Student: The target is an anti-sigma factor antagonist from Streptomyces: MSDEPQLAVEHVGDTGTVVAVTGEIDYHSSPVLRTGVGELIAEGHHHLVLDMSGVSFCDSSGLSTLVGLWHRARAAGGSLTLAAVSDRLARLLRMTGLDQILVVDAGTEEALARLRGGGGGGGGSGGGSDI

The starting design is a 66-residue minibinder: PSIIEMLIAFIRWLYENAPEDEEVRRLVAMAEEFERRGVEEITEDEEEELAPLLKRAVRRFVARLR

Backbone model:
């Protein structure tokens, strides 16, 4: 039997919300991810970073769930970023073209830096964007 | 599961959601051939054939999620 994934939520100031996912994402466990992240979006946390470093397996049900959550976050005026995806998942995202739809960063630090890029708090980050 | 097994399962999921899409039907036929051969990895030539079909099918599917 598949185990449900674990979700650990950390709100990072006003920058965004990091959801650390641990375990497998498949047909049986995707509802946990869909519901958990969906509630964060409904509560007003519209900029989400999914830390995938603890994800051992992600099948087609997992991919479809990620696309749906990306859509919901975007519809709310926010964003969904995947961080620390495995090489195998990254290759699958490239082969499907989902890498041109879902934002993928090497880690949560990079994802949060991207979200901060429009802020400019004087921290010396080069993340400022004129686009 | 191997990357080819994940890809085959994803293609079947696309078929369940878009059975009338001609390119999805072609993808299923390719996936069934890979399964018959017991392929553990696809070749570069196979990836070049598969990828544009898959990318177009996925793009059409995502566009319909609205």
């Amino acid at each position: 039997m598949s185990d449900e994934p674990q979700l650990a939520v950390e709100h990072v100031g006003d920058t965004g919300t990091v959801v650390a996912v641990t375990g497998e994402i498949d047909y049986h466990s995707s509802p946990v991810l869909r519901t958990g992240v969906g509630e964060l979006i409904a509560e007003g946390h519209h900029h989400l970073v999914l830390d995938m470093s603890g994800v051992s397996f992600c099948d087609s049900s997992g991919l479809s769930t990620l696309v749906g959550l990306w859509h919901r976050a975007r519809a709310a005026g926010g964003s969904l970023t995947l961080a620390a995806v495995s090489d195998r998942l990254a290759r699958l995202l490239r082969m499907t073209g989902l890498d041109q739809i879902l934002v993928v960063d090497a880690g949560t630090e990079e994802a949060l830096a991207r979200l901060r890029g429009g802020g400019g708090g004087g921290g010396g980050s080069g993340g400022g964007s004129d686009i | 599961p191997s990357i080819i097994e994940m890809l085959i399962a994803f293609i079947r999921w696309l078929y369940e959601n878009a059975p009338e899409d001609e390119e999805v039907r072609r993808l299923v036929a390719m996936a069934e051939e890979f399964e018959r051969r017991g392929v553990e990895e696809i070749t570069e030539d196979e990836e070049e054939e598969l990828a544009p079909l898959l990318k177009r099918a996925v793009r059409r599917f995502v566009a319909r999620l609205r």

How does it sit on the target?

Tutor: All structures and binding changes here are computed predictions, not measurements. The binder's first helix lays I3, M6, L7, F10 and W13 across a patch that includes target L63, S64, L92 and T96. Its third helix covers target G97, L98, W70 and I101, and its tail reaches target H71.

Student: Binder W13 touches target S60 and S64, and binder L54 touches target T96. What does W13Y+L54R do?

Tutor: It is a large predicted loss, and the mutant cannot be placed reliably. A smaller ring or a partly buried charge could be responsible.

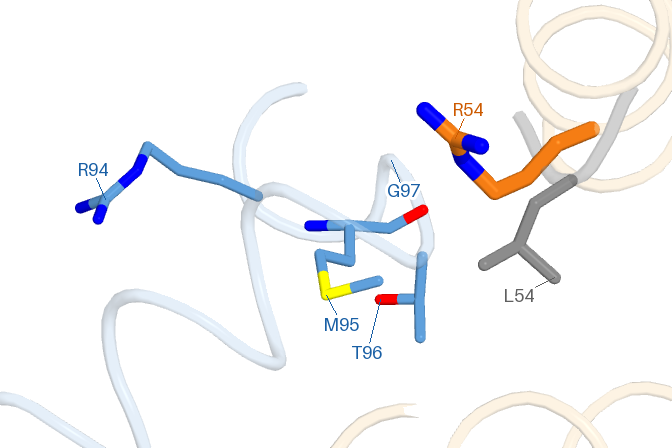
L54R near target R94, M95, T96 and G97, with the old side chain gray, the new one orange and target residues blue. The close-ups each come from a single predicted structure, whose polar contacts are dashed; a bond that most other predictions lack is treated as absent in the text.

Student: What about V39L, in a binder loop with no steady target contact?

Tutor: Predicted binding is much stronger, and this becomes the parent sequence, the base for further changes. Leucine makes no steady contact either. Elsewhere, binder L7 gains target M95, and binder E44 and E48 form salt bridges to target R91 and R94. Binder E41 and L54 lose their contacts. The loop may adjust how the helices sit, but its own contacts explain nothing.

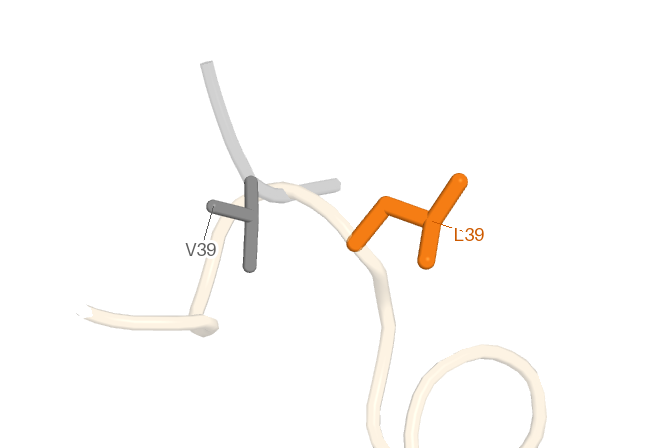
V39L, with no target residue close enough to show.

Student: Binder K55 lies against target M95 and G97. How does K55F fare?

Tutor: It is expected to hurt badly, leaving no dependable bound structure. A rigid ring may not fit where the flexible lysine does.

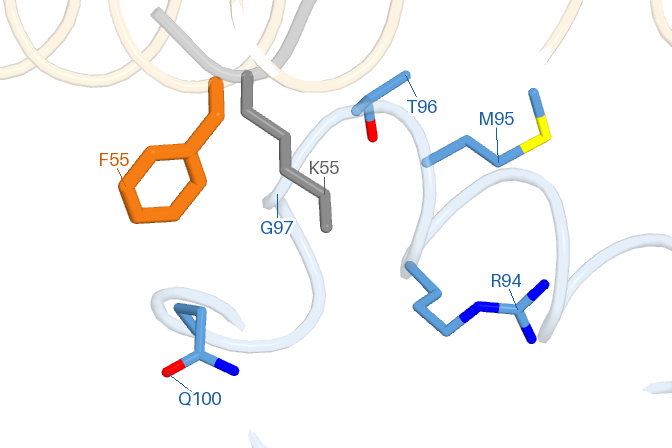
K55F beside target R94, M95, G97 and Q100.

Student: And I3D+L7E? Binder I3 meets target R88 and L92, while binder L7 meets target L92 and M95.

Tutor: Predicted affinity is far lower, and the placement is uncertain. Burying carboxylates against leucine and methionine is probably costly, though either change could be responsible.

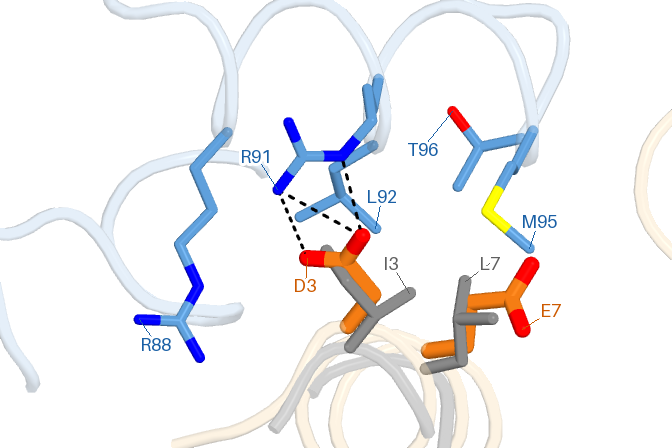
I3D+L7E near target R88, R91, L92 and M95.

Student: L7V+W13N changes that same leucine and the tryptophan resting on target S64. What follows?

Tutor: A predicted loss. Valine keeps target M95 but loses L92, and asparagine hydrogen-bonds to target S64. Binder M6 also leaves target L92, and the salt bridges from binder E44 and E48 disappear. The hydrogen bond apparently cannot repay the lost contacts.

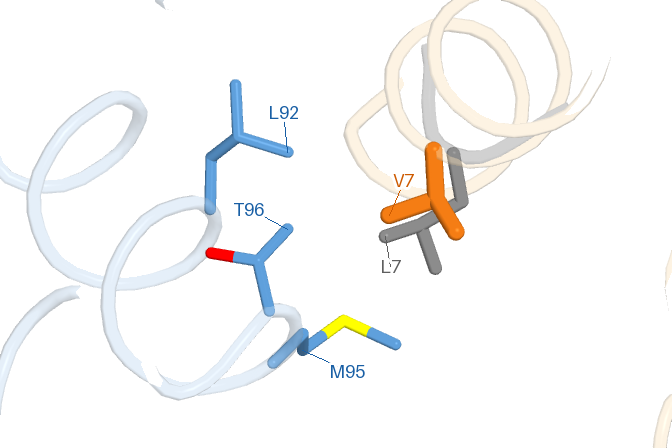
L7V beside target L92, M95 and T96.

Student: K55Y+L65S replaces the lysine over target M95 and G97, and the leucine that touches target H71 and makes a backbone hydrogen bond to it. What happens?

Tutor: The pair is predicted to be very harmful, with no trustworthy arrangement. As with K55F, a ring at 55 may fit poorly, though the serine could contribute.

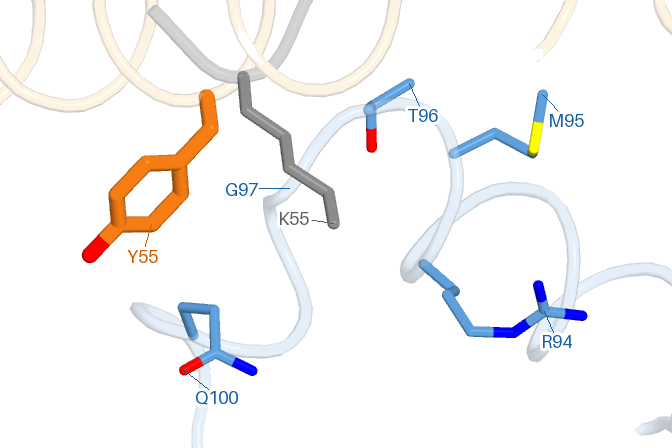
K55Y near target R94, M95, G97 and Q100.

Student: Binder F10 sits on target L63 and T96, and binder I3 on target R88 and L92. What of I3E+F10Y?

Tutor: Predicted binding is far weaker, and no clear complex emerges. Both changes bring polar groups to largely nonpolar contacts, and tyrosine's hydroxyl may lack room or a partner.

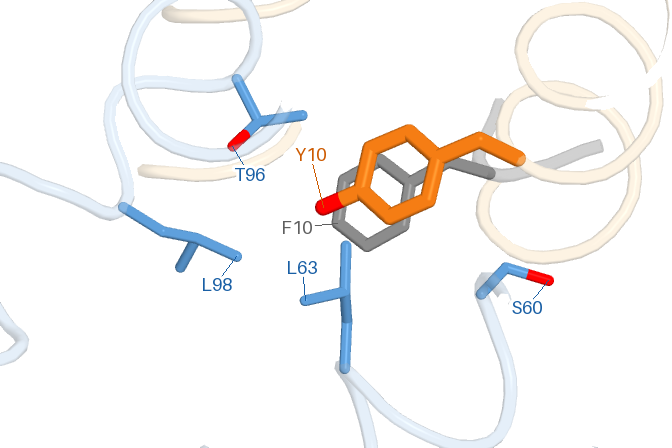
F10Y among target S60, L63, T96 and L98.

Student: How about L65E alone, at the contact with target H71?

Tutor: It is expected to hurt. Glutamate still touches the histidine, but the backbone hydrogen bond is gone, which may loosen the binder's tail.

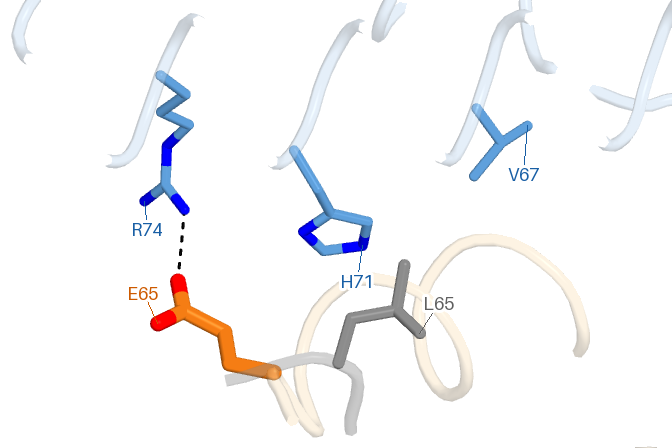
L65E near target V67, H71 and R74.

Student: F10L+E48K alters the ring on target L63 and T96 and the glutamate paired with target R94. What is predicted?

Tutor: A large predicted loss, without a reliable binding position. Leucine may underfill the ring's site, and lysine may repel the target's arginines.

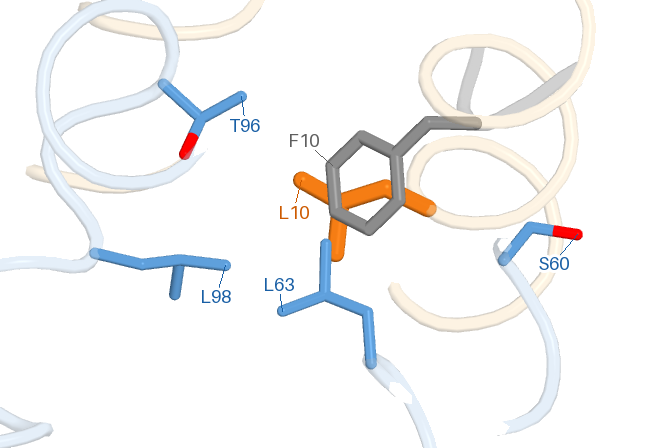
F10L among target S60, L63, T96 and L98.

Student: Binder M6 touches target D59 and L92, while binder L54 only grazes target M95 and T96. What does M6I+L54V do?

Tutor: Predicted affinity is much higher, and both changes enter the parent sequence. Isoleucine keeps the old contacts and adds target S60, and valine settles against target T96. Binder I3 gains target M95, while binder V58 loses target L98. These compact, beta-branched side chains may let the helices seat more closely, though neither can take the credit alone.

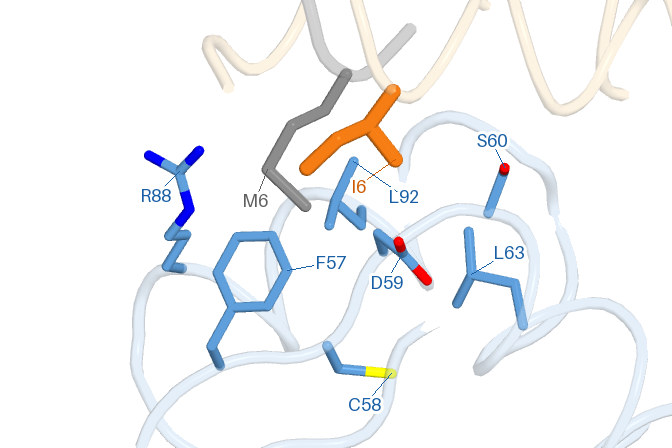
M6I near target F57, D59, S60 and L92.

Student: Binder I3 now touches target R88, L92 and M95. What about I3D by itself?

Tutor: It is predicted to be harmless but no better, so it is not kept. Aspartate forms salt bridges with target R88 and R91 and still touches L92, perhaps trading nonpolar contact for charge pairing. That points to L7E as the likelier problem in I3D+L7E, although the parent sequence differs.

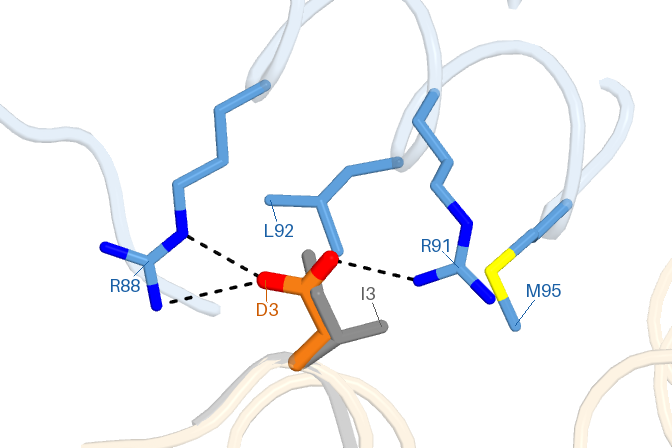
I3D beside target R88, R91, L92 and M95.

Student: And L7A+K55R? Binder L7 touches target M95, and binder K55 spans target M95, T96 and G97.

Tutor: Predicted binding is weaker. Alanine still meets target M95. Arginine hydrogen-bonds to the backbone of target R94 and pairs with target D99, but binder E44, E47 and E48 all lose their salt bridges to target R91. The binder may shift, giving up more than it gains.

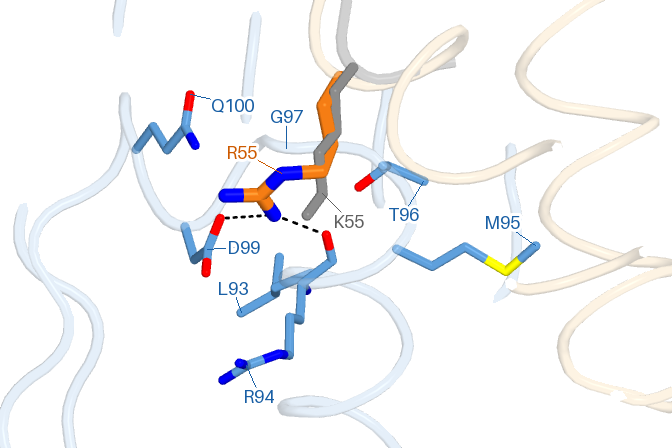
K55R near target R94, G97, D99 and Q100.

Student: Binder W13 covers target S64 and V67, and binder A51 touches target M95. How does W13T+A51L do?

Tutor: This mutant is expected to hurt greatly. Threonine only brushes target S60 and S64. Leucine keeps target M95, but binder L7 loses it. Losing the broad ring, crowding the methionine, or both could explain the result.

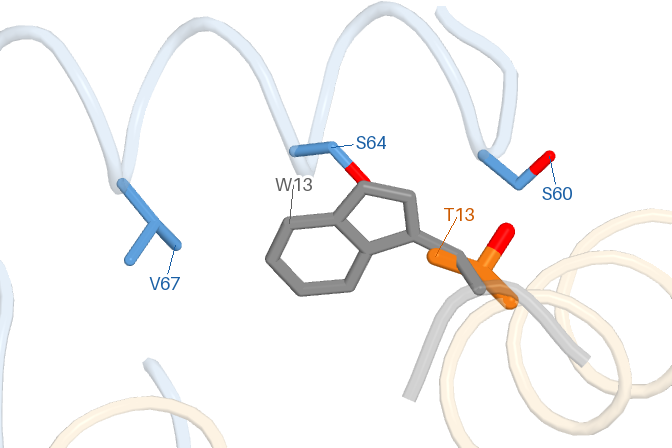
W13T beside target S60, S64 and V67.

Student: Binder P1 touches target F57 and makes a backbone hydrogen bond to target R88, while binder A9 skims target S60. What about P1D+A9N?

Tutor: Predicted affinity is about unchanged, and the parent sequence stays. The same contacts persist, although aspartate sits near the like charge of target D59. These contacts may depend little on the side chains.

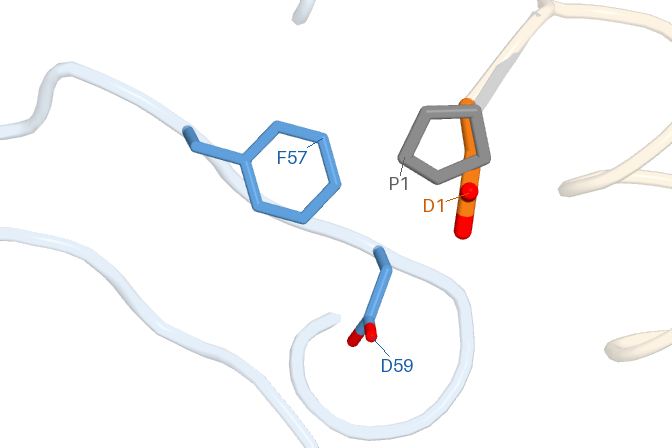
P1D near target F57 and D59.

Student: What does W13F do on its own, over target S64 and V67?

Tutor: It is predicted to be harmful. Phenylalanine keeps target S64 but loses V67, suggesting that tryptophan's reach matters. That fits the predicted losses in the mutants with tyrosine, asparagine or threonine here.

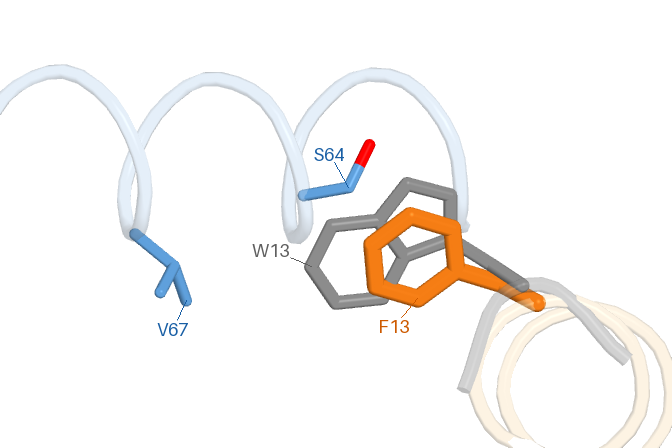
W13F beside target S64 and V67.

Student: F10S+E47Y replaces the ring on target L63 and T96 and a glutamate paired with target R91. What is the result?

Tutor: Predicted binding is far weaker, with no credible placement. Serine probably leaves a nonpolar gap, and tyrosine cannot make the salt bridge.

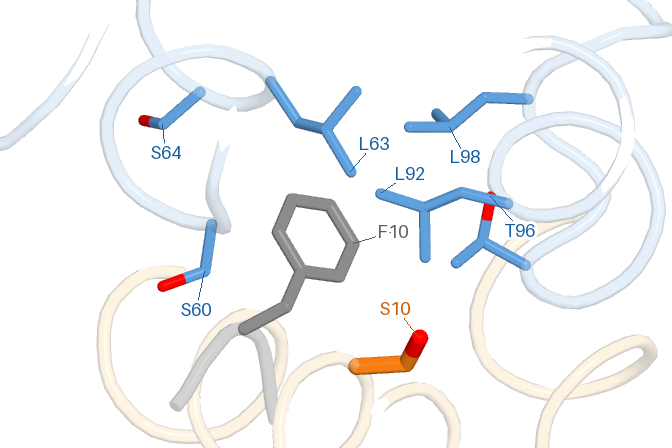
F10S among target L63, L92, T96 and L98.

Student: What about A9G+K55R, where the alanine skims target S60 and the lysine spans target M95, T96 and G97?

Tutor: It is expected to help, and both changes join the parent sequence. Glycine remains at the fringe of target S60. Arginine lies along target T96 and G97 and hydrogen-bonds to the backbone of target R94, while binder F10 gains target L98. That hydrogen bond is a plausible reason, though glycine may contribute. It also makes L7A the likelier liability in L7A+K55R.

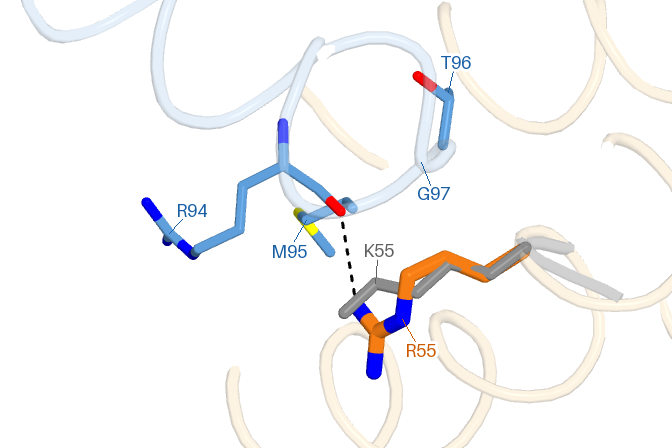
K55R beside target R94, M95, T96 and G97.

Student: Binder E48 pairs with target R91, and binder L65 touches target H71. How does E48G+L65F compare?

Tutor: Predicted affinity is lower. Phenylalanine reaches target W70 as well as H71, but glycine has no steady contact. Losing a salt bridge and making the helix more flexible may outweigh the added contact.

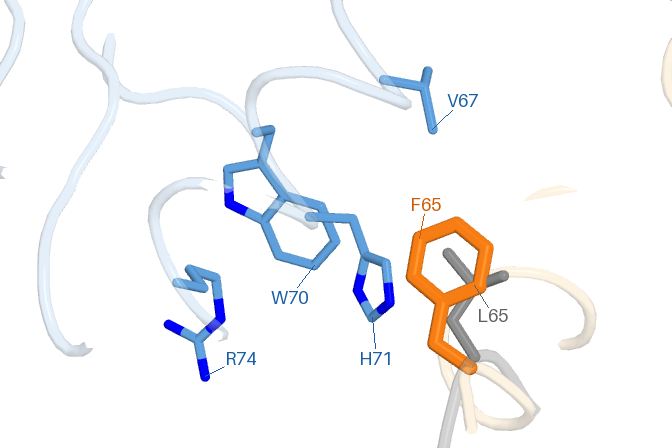
L65F near target V67, W70, H71 and R74.

Student: And A51V+R66Q? The alanine touches target M95, and the arginine just reaches target H71.

Tutor: That is a predicted loss. Valine keeps target M95, and glutamine grazes target R74. Binder R55 gains a salt bridge to target D99 but leaves T96. Extra bulk at 51 may displace the helix, though the contacts do not settle the cause.

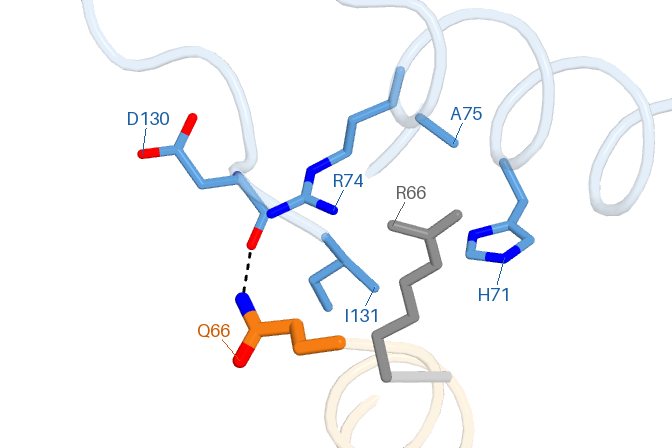
R66Q near target H71, R74 and A75.

Student: Which design is best overall?

Tutor: The one carrying M6I+A9G+V39L+L54V+K55R, with a confidently modelled interface and much stronger predicted binding than the start: PSIIEILIGFIRWLYENAPEDEEVRRLVAMAEEFERRGLEEITEDEEEELAPLVRRAVRRFVARLR

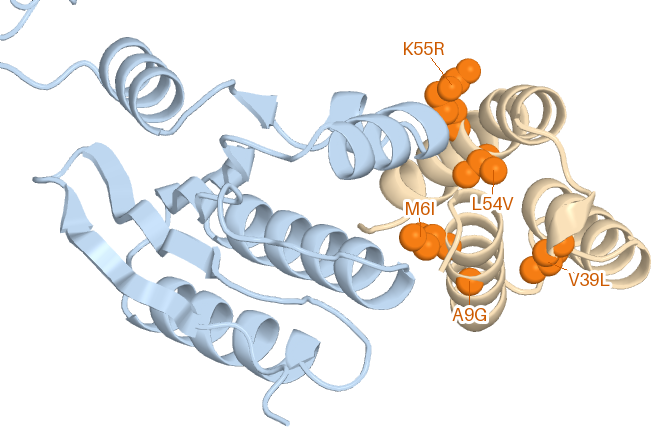
The final complex, with the target pale blue, the binder pale orange and side chains that differ from the start as orange spheres.

Student: So what does this target want from a binder?

Tutor: The predictions favor a nonpolar face on the first helix: phenylalanine at 10 against target L63, T96 and L98, tryptophan at 13 reaching target V67, and leucine at 7 on target M95. They favor isoleucine at 6 together with valine at 54, and leucine at 39 away from the interface.

On the third helix, the favored design has glutamates at 44, 47 and 48 around target R91, a small alanine at 51, and a long, flexible arginine at 55 reaching the target's backbone. Binder V62 and L65 cover target W70 and H71. Binder positions 1 and 9 look tolerant, and 3 accepts aspartate beside the target's arginines.

The predictions argue against phenylalanine at 13 or 55 and glutamate at 65. On the less certain evidence of paired changes, they also disfavor replacing binder F10, shrinking or charging position 7, enlarging 51, putting a charge at 54, and removing the glutamates that face target R91.